# Mutations at the interface between a nanobody and a DUF1016 N-terminal domain

A phenylalanine, set among tyrosines, methionines and leucines, marks a largely helical surface of the DUF1016 N-terminal domain-containing protein from Spirosomataceae. This protein was the target for a nanobody of 122 residues, whose three binding loops, CDR1 to CDR3, converged on that ring in the starting model.

Target sequence: MHLTSNQYPQILAELKVTIRQSRLKASLSANAQMLTLYWQIGKTIVEQQEAASWGARIIDPLASDLRKEFPNMQGLSPKNLKYMRQFATAYPDREFVQAALAQITWYHHHLGSFYSSS

Starting nanobody sequence: QVQLVESGGGVVQAGGSLRLSCAASGSPLILNMVAWYRQAPGNVRRLVAAIQILNVGTNYEDSVRGRFTISRDNAENTVSLQMNSLKPEDTAIYYCNVLELVPKGYTLEESWGQGTQVTVSS

Predicted structure:
């Protein structure tokens, strides 16, 4: 393969941009399993509180117990457990959540540059 | 419908810092994916940084990693982009972008701010 010398810097610049953007988009897709886990935790809290199995003040001891078992895991603060509950309350259907997370990944692979014209 | 207002742009010397802010109304941003895009003159709008639903992760384009930090303030319902060690190539209009999950129709709804200019002089 041969490139003219006056085209090489432009082609190289375009490749650099493409590589950087592709790596960024790939990193966005890596979070789907963790978000699904956060949804599952939130759903459990919602279901147990609706069934009156857990009281309104369960979040603090739950966070403490989870952090004791998983001390290296980020995101198990009381505040984050409340956000997980809020998320599962807003989106109670597992199949919708899975489909929506796939669409977020697809959006960044395919649609981000579409909105760049001004 | 989420309404977005960016602020914090301006003119700064190379090596300086700016903090962009995106304030939202109409939806709690913790339930949304929020991103900053930028558009340099003559170029397409490109993703710079993102913060995921429930703060499960943050993501950065390679050229800004280590210099830019995206963060969320849930009490103020804002997302910020702290930009340090700015370079002339960071000069662009910066746009806040929100993707909201819509159960009806199993779709995403996208909202954009109007953009804020960042100019980095040497």
């Amino acid at each position: 393969m041969h490139l003219t010398s006056n085209q090489y810097p432009q082609i190289l610049a375009e490749l650099k941009v493409t590589i950087r953007q592709s790596r960024l988009k790939a990193s966005l897709s890596a979070n789907a399993q963790m978000l699904t886990l956060y949804w599952q935790i939130g759903k459990t809290i919602v279901e147990q509180q609706e069934a009156a199995s857990w009281g309104a003040r369960i979040i603090d001891p739950l966070a403490s117990d989870l952090r004791k078992e998983f001390p290296n895991m980020q995101g198990l603060s009381p505040k984050n457990l409340k956000y997980m509950r809020q998320f599962a309350t807003a989106y109670p259907d597992r199949e919708f959540v899975q489909a929506a997370l796939a669409q977020i990944t697809w959006y960044h692979h395919h649609l981000g540059s579409f909105y760049s014209s001004s | 419908q989420v309404q977005l207002v960016e602020s914090g742009g301006g003119v700064v010397q190379a090596g300086g810092s700016l903090r962009l802010s995106c304030a939202a109304s109409g939806s709690p941003l913790i339930l949304n994916m929020v991103a900053w895009y930028r558009q340099a003159p003559g170029n397409v709008r490109r993703l710079v940084a993102a913060i995921q639903i429930l703060n499960v992760g943050t993501n950065y384009e390679d050229s800004v990693r280590g210099r830019f930090t995206i963060s969320r303030d849930n009490a103020e319902n804002t997302v910020s982009l702290q930009m340090n060690s700015l370079k002339p190539e960071d000069t662009a209009i910066y746009y806040c972008n929100v993707l909201e999950l819509v159960p009806k129709g199993y779709t995403l709804e996208e909202s954009w701010g109007q953009g804020t200019q960042v100019t980095v002089s040497s």

Structures and outcomes alike were computed rather than measured, with binding changes reflecting how a structure prediction model rated each interface. Numbering is sequential along each chain and follows no antibody scheme. Each step mutated the best design so far, the incumbent, and was compared with it.

## Step 1: I30V

Ile30 in CDR1 rested against the target's Tyr83. Shortening it to valine left predicted affinity about the same, and the mutation was not kept. Valine still reached Tyr83, suggesting that the extra carbon of isoleucine contributed little.

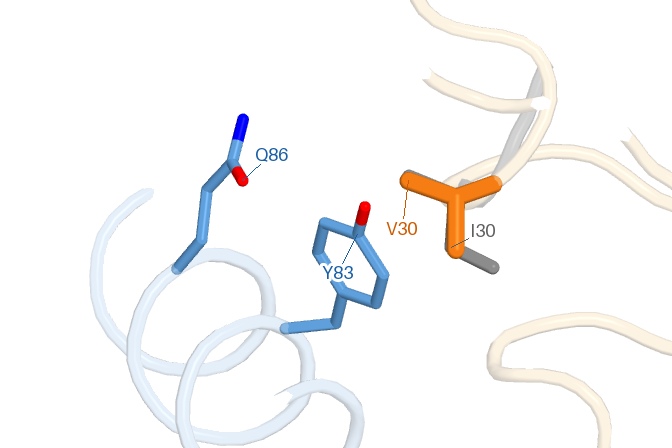
I30V beside target Tyr83 and Gln86, with the old side chain in gray, the new one in orange and target residues in blue. In every panel, a dashed line is a polar contact in that particular model; the description keeps to bonds found in a majority of the models.

## Step 2: I53H

Histidine replaced Ile53 of CDR2, which lay against target Leu35 and Phe87. The mutation was predicted to be tolerated, without displacing the incumbent. His53 kept Leu35 and exchanged Phe87 for target Ile104, so one hydrophobic contact may have compensated for another.

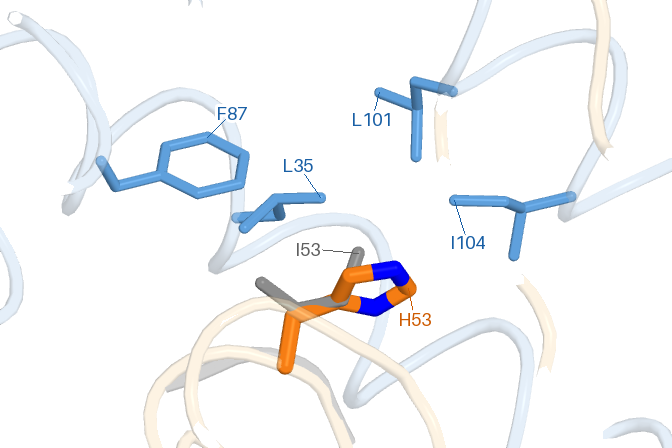
I53H among target Leu35, Phe87, Leu101 and Ile104.

## Step 3: V56W

Val56 in CDR2, nestled among target Asn31, Met34, Leu35 and Tyr38, became tryptophan. Predicted binding was weaker, and valine stayed. Trp56 retained only Leu35 and Tyr38, while the binder's neighbouring Leu54 lost those same partners. The large indole probably took space that both smaller side chains had shared.

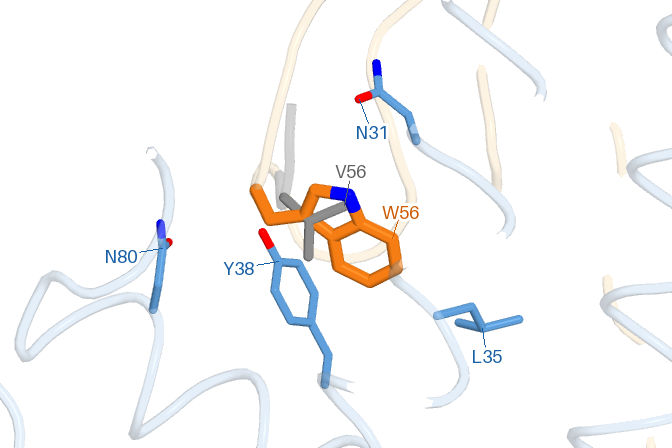
V56W with target Asn31, Leu35, Tyr38 and Asn80, the old binder superimposed on the new pose.

## Step 4: L108F

Leu108 in CDR3 touched target Gln103 and Ile104. With phenylalanine in its place, predicted affinity rose, and the variant became the incumbent. The ring preserved both contacts and extended to target Tyr107 and Tyr115. This added aromatic packing plausibly outweighed a lost contact between binder Leu101 and target Ala100.

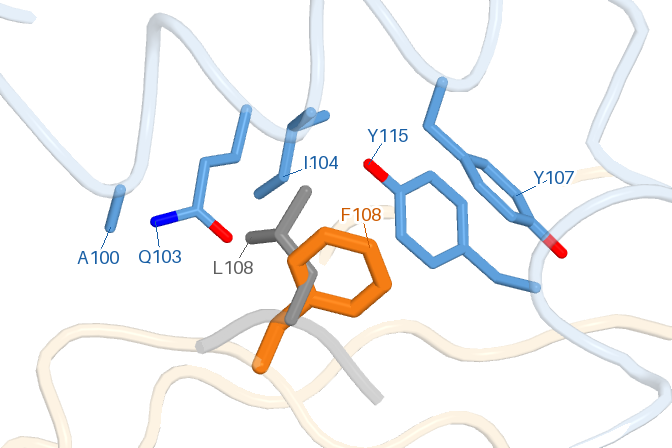
L108F with target Ala100, Gln103, Ile104, Tyr107 and Tyr115.

## Step 5: M33H

Met33 of CDR1, which in this incumbent met target Ile104 and His108, was changed to histidine. Predicted binding was essentially unchanged, so methionine remained. His33 held both partners and formed a hydrogen bond to His108, but binder Tyr106 lost its hydrogen bond to target Asp93. The gain and the loss may have cancelled.

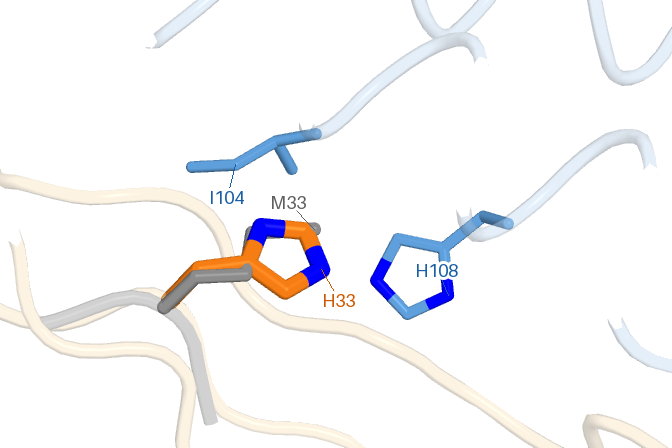
M33H next to target Ile104 and His108.

## Step 6: L54F

Phenylalanine was substituted for Leu54 of CDR2, which sat within a hydrophobic cluster of target Leu35, Tyr38, Tyr83, Met84 and Phe87. The variant was a far poorer predicted binder and was discarded. It could not be placed reliably on the target, leaving no new contacts to interpret. The pocket probably suited the branched shape of leucine and lacked room for a rigid ring, however hydrophobic.

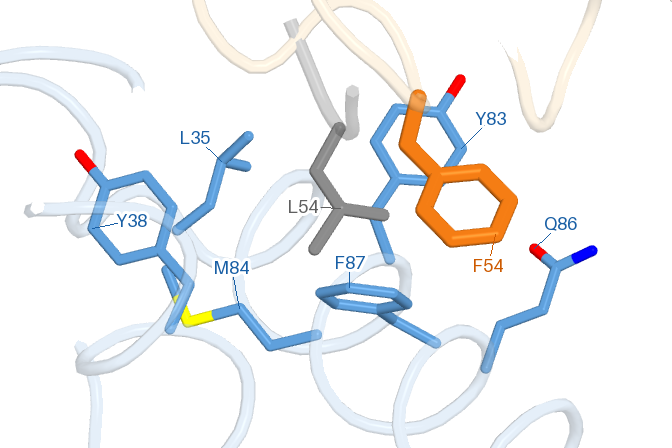
L54F with target Leu35, Tyr38, Tyr83, Met84, Gln86 and Phe87.

## Step 7: A35G + I53V + V56F + G57D

In CDR2, Ile53 contacted target Leu35 and Phe87, Val56 adjoined Asn31, Met34, Leu35 and Tyr38, and Gly57 grazed Asn31. Ala35 in CDR1 had no consistent partner. When all four were mutated, predicted affinity fell sharply, and none of the mutations was retained. No dependable binding geometry emerged. Crowding by Phe56 would echo the tryptophan result, although aspartate also brought charge and a more restricted backbone to position 57, and the effects could not be separated.

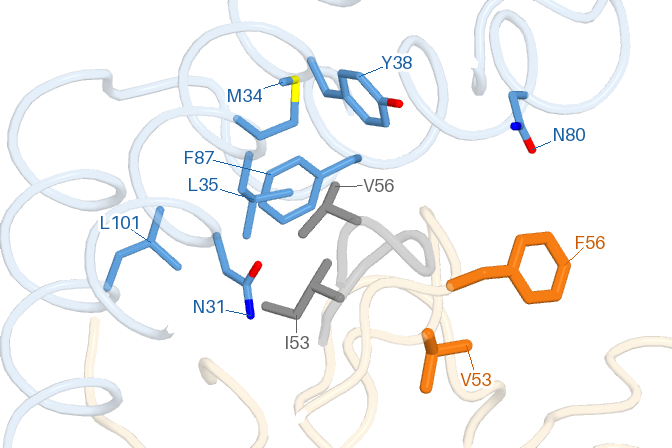
V56F and I53V laid onto the earlier design's pose, near target Asn31, Met34, Leu35, Tyr38 and Phe87.

## Step 8: M33H + F108L

Binder Met33, against target Ile104 and His108, again became histidine, while binder Phe108, against target Gln103, Ile104, Tyr107 and Tyr115, reverted to leucine. The pair was predicted to be advantageous and was carried forward. His33 formed its hydrogen bond to target His108, the restored leucine gave up the tyrosines, and binder Leu101 recovered target Ala100.

The new incumbent differed from the starting nanobody only by M33H. Histidine therefore appeared to help alongside Leu108, although it had been neutral alongside Phe108. The contacts did not clearly explain this dependence.

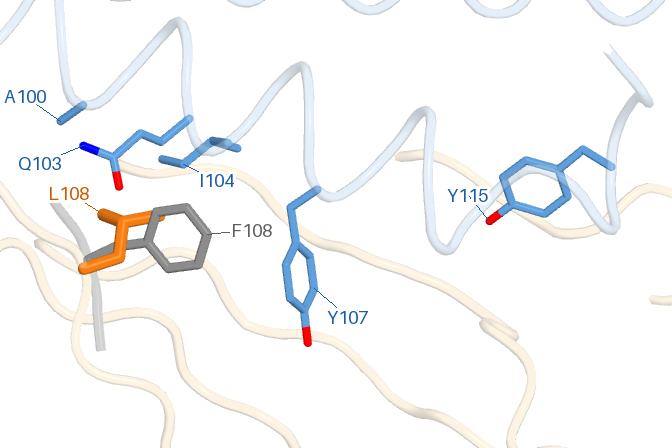
F108L with target Ala100, Gln103, Ile104, Tyr107 and Tyr115.

## Step 9: I30L + L54F + L99M + Y106W

These mutations spanned all three binder loops. Ile30 touched target Tyr83, Leu54 occupied its hydrophobic pocket, and Leu99 met target Tyr107. Tyr106 lay on target Phe96 and Ala99, with hydrogen bonds to Asp93 and Gln103. The variant was predicted to bind much more weakly and was dropped. Its position on the target was uncertain. L54F had been severely damaging alone and was the likeliest cause, so little could be learned about its companions.

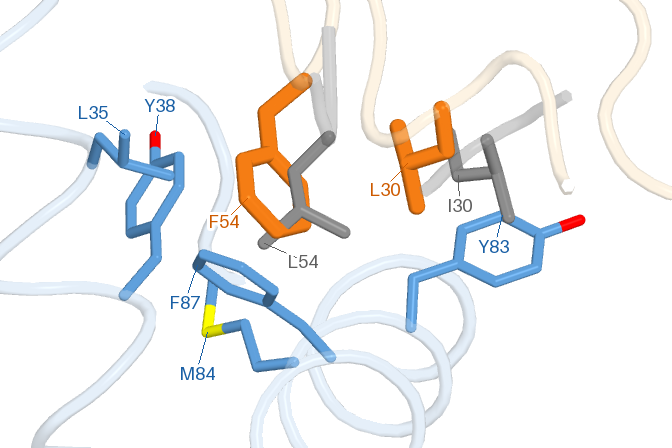
L54F and I30L with target Leu35, Tyr38, Tyr83, Met84 and Phe87.

## Step 10: I53V

Binder Ile53, still against target Leu35 and Phe87, was shortened to valine on its own. Predicted affinity fell, and isoleucine was retained. Valine touched the same residues, so no lost partner explained the result. Since the larger histidine had been tolerated, the position may need enough volume to pack snugly.

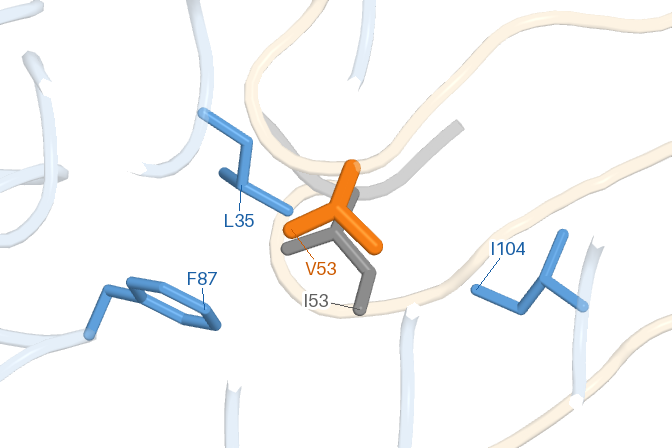
I53V beside target Leu35, Phe87 and Ile104.

## Step 11: N55D + L101P + K104R + G105S

Of these binder residues, only Leu101 in CDR3 engaged the target steadily, touching Phe87, Tyr91, Phe96 and Ala100 and making a backbone hydrogen bond to Tyr91. The combined variant was predicted to bind more tightly, and all four mutations entered the incumbent.

Pro101 relinquished Phe87 but kept the other interactions, while Asp55, Arg104 and Ser105 found no lasting partners. Nearby, binder Tyr106 gained a hydrogen bond to the backbone of target Phe96, and binder Leu108 gained contact with Ala100 and a backbone hydrogen bond to Gln103. Proline restricts backbone motion and may have held CDR3 in a favourable shape, but no variant isolated its contribution.

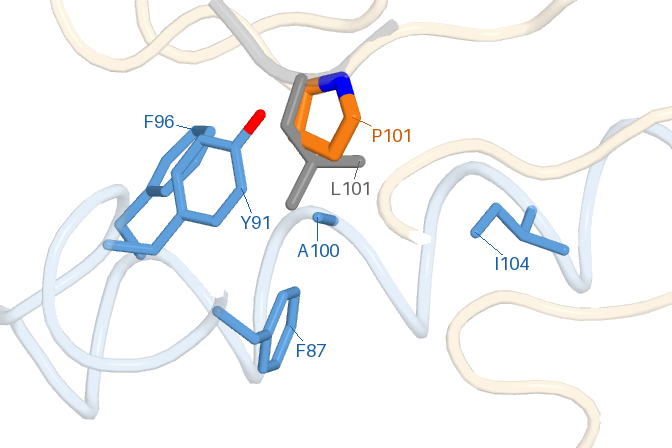
L101P with target Phe87, Tyr91, Phe96, Ala100 and Ile104.

## Step 12: L99F + Y106I

In CDR3, Leu99 leaned on target Tyr107, while Tyr106 covered target Phe96 and Ala99 and hydrogen-bonded to Gln103 and the Phe96 backbone. Mutating both gave a poorer predicted binder, which was set aside. Phe99 had no stable contact, Ile106 kept its packing but lost the bond to Phe96, and binder Pro101 parted from target Phe96 and Ala100. The loop seemed to fit less closely, though either mutation could have been responsible.

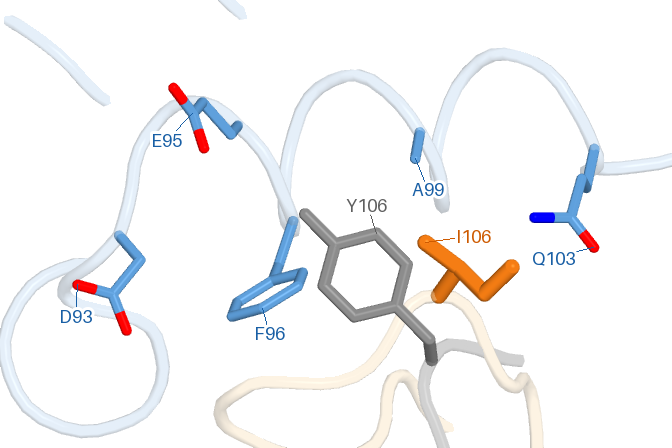
Y106I with target Asp93, Glu95, Phe96, Ala99 and Gln103.

## Step 13: Y106R

Binder Tyr106, with the same links to target Phe96, Ala99 and Gln103, was next changed to arginine. Predicted affinity held roughly level, and the incumbent stood. Arg106 retained those partners and formed a salt bridge with target Glu95. That charge pairing may have offset the missing hydrogen bond to Phe96 and the withdrawal of binder Pro101 and Pro103 from the same residue.

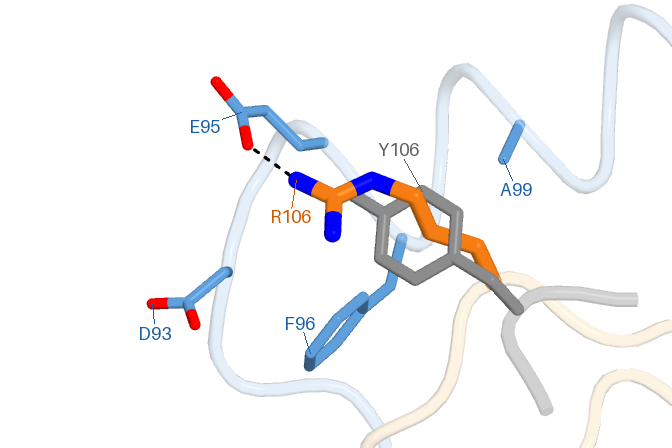
Y106R near target Asp93, Glu95, Phe96 and Ala99.

## Step 14: I30W + I53V + P101F + Y106M

Binder Ile30 had touched target Tyr83, and Ile53 had touched Leu35 and Phe87. In CDR3, Pro101 and Tyr106 together covered target Tyr91, Phe96, Ala99 and Ala100. Predicted binding was far weaker after these mutations, and the variant was rejected. The modelled complex was too uncertain to yield contacts. I53V had already been unfavourable alone, and the new rings at positions 30 and 101 may have added crowding.

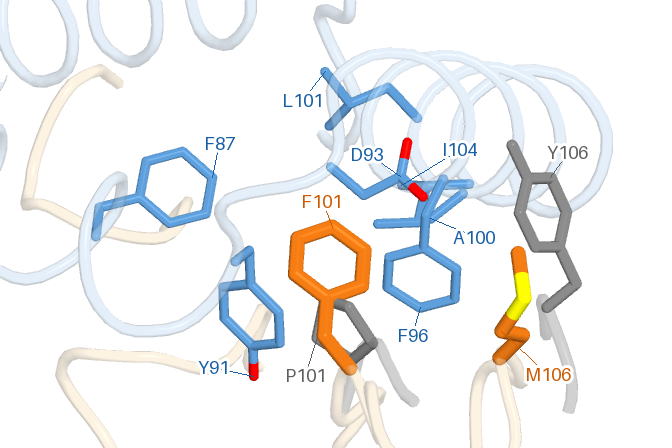
P101F and Y106M with target residues including Phe87, Tyr91, Asp93, Phe96 and Ala100.

## Step 15: P28D

Pro28 in CDR1, which only brushed target Gln86, became aspartate. Predicted binding was stronger, and the mutation was adopted. Asp28 hydrogen-bonded to Gln86, an interaction unavailable to the proline side chain. Binder Gln52 also gained contact with target Asn31 and a hydrogen bond to His108, while binder His33 and Pro101 lost some packing. The new polar interactions probably accounted for the improvement.

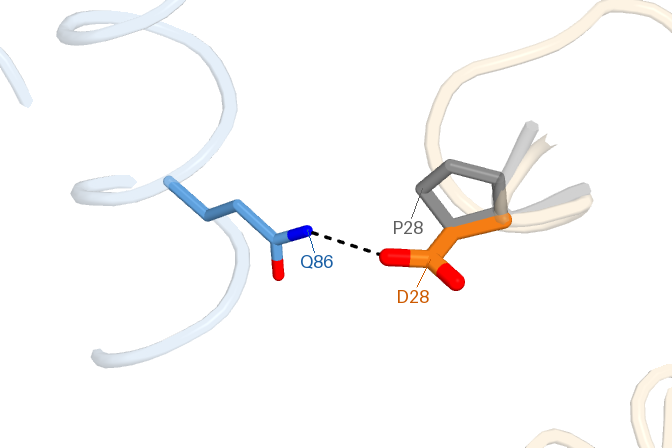
P28D beside target Gln86.

## Step 16: V56T + P101I

Threonine replaced binder Val56, which faced target Asn31, Met34, Leu35 and Tyr38, and isoleucine replaced binder Pro101, which rested on target Tyr91 and Phe96. The pair was predicted to be damaging and was not kept. The nanobody shifted on the target, with Thr56 losing Asn31, Ile101 trading Phe96 for Ala100, and Gln52 losing its bond to His108. A hydroxyl in a mostly hydrophobic patch, or a loop freed from proline's constraint, could each have contributed.

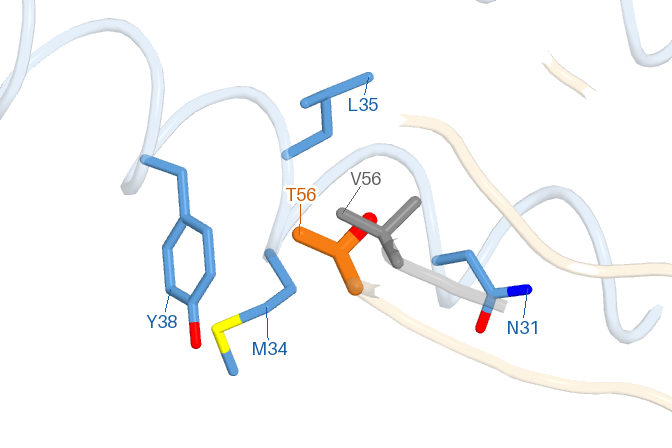
V56T among target Asn31, Met34, Leu35 and Tyr38.

## Step 17: E110Q

Glu110 of CDR3, hydrogen-bonded to target Tyr115, was exchanged for uncharged glutamine. Predicted affinity hardly moved, and glutamate stayed. Gln110 made only glancing contact with target Tyr107 and Ser117, suggesting that neither the charge nor the hydrogen bond mattered much.

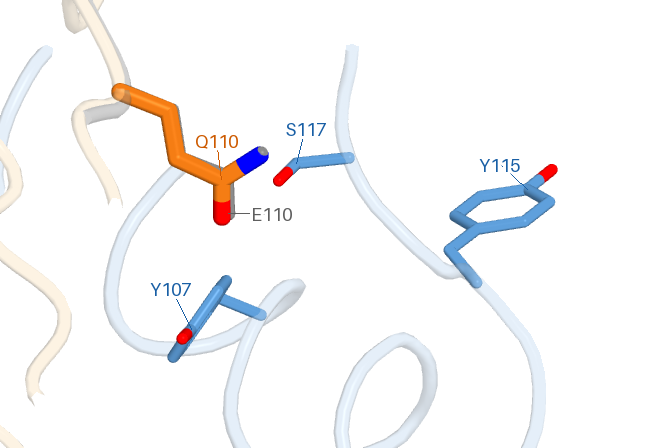
E110Q with target Tyr107, Tyr115 and Ser117.

## The resulting design: P28D + M33H + N55D + L101P + K104R + G105S

The incumbent established at step 15 was the best design overall. It was predicted to bind far more tightly than the starting nanobody, and its interface was modelled with confidence.

Final nanobody sequence: QVQLVESGGGVVQAGGSLRLSCAASGSDLILNHVAWYRQAPGNVRRLVAAIQILDVGTNYEDSVRGRFTISRDNAENTVSLQMNSLKPEDTAIYYCNVLEPVPRSYTLEESWGQGTQVTVSS

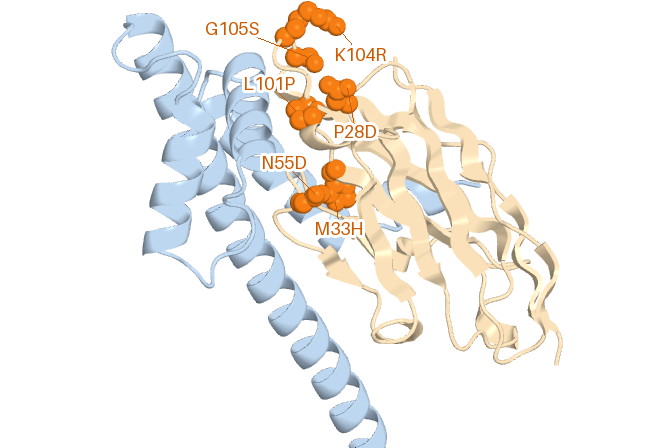
The whole final complex, with the target in pale blue, the binder in pale orange and side chains that differ from the start as orange spheres.

## What the target wants from a binder

The predictions favoured closely fitted aliphatic side chains in CDR2, with Ile53, Leu54 and Val56 covering the target's hydrophobic surface around Leu35, Tyr38 and Phe87. Around this core they favoured hydrogen-bonding partners in CDR1, namely Asp28 for target Gln86 and, when the binder carried Leu108, His33 for target His108.

In CDR3, the preferred arrangement set Pro101 and Pro103 against target Tyr91 and Phe96, Leu99 against Tyr107, and Leu108 against Gln103 and Ile104, although Pro101 was only ever introduced as part of a group. Binder position 106 accepted tyrosine or arginine, both able to pack while offering a polar tip. Positions 30 and 110 tolerated conservative mutations.

The predictions argued most clearly against enlarging the binder's Leu54 to phenylalanine or Val56 to tryptophan, and against shrinking Ile53 to valine. On this surface, the size and shape of a hydrophobic side chain appeared to matter more than added hydrophobic bulk.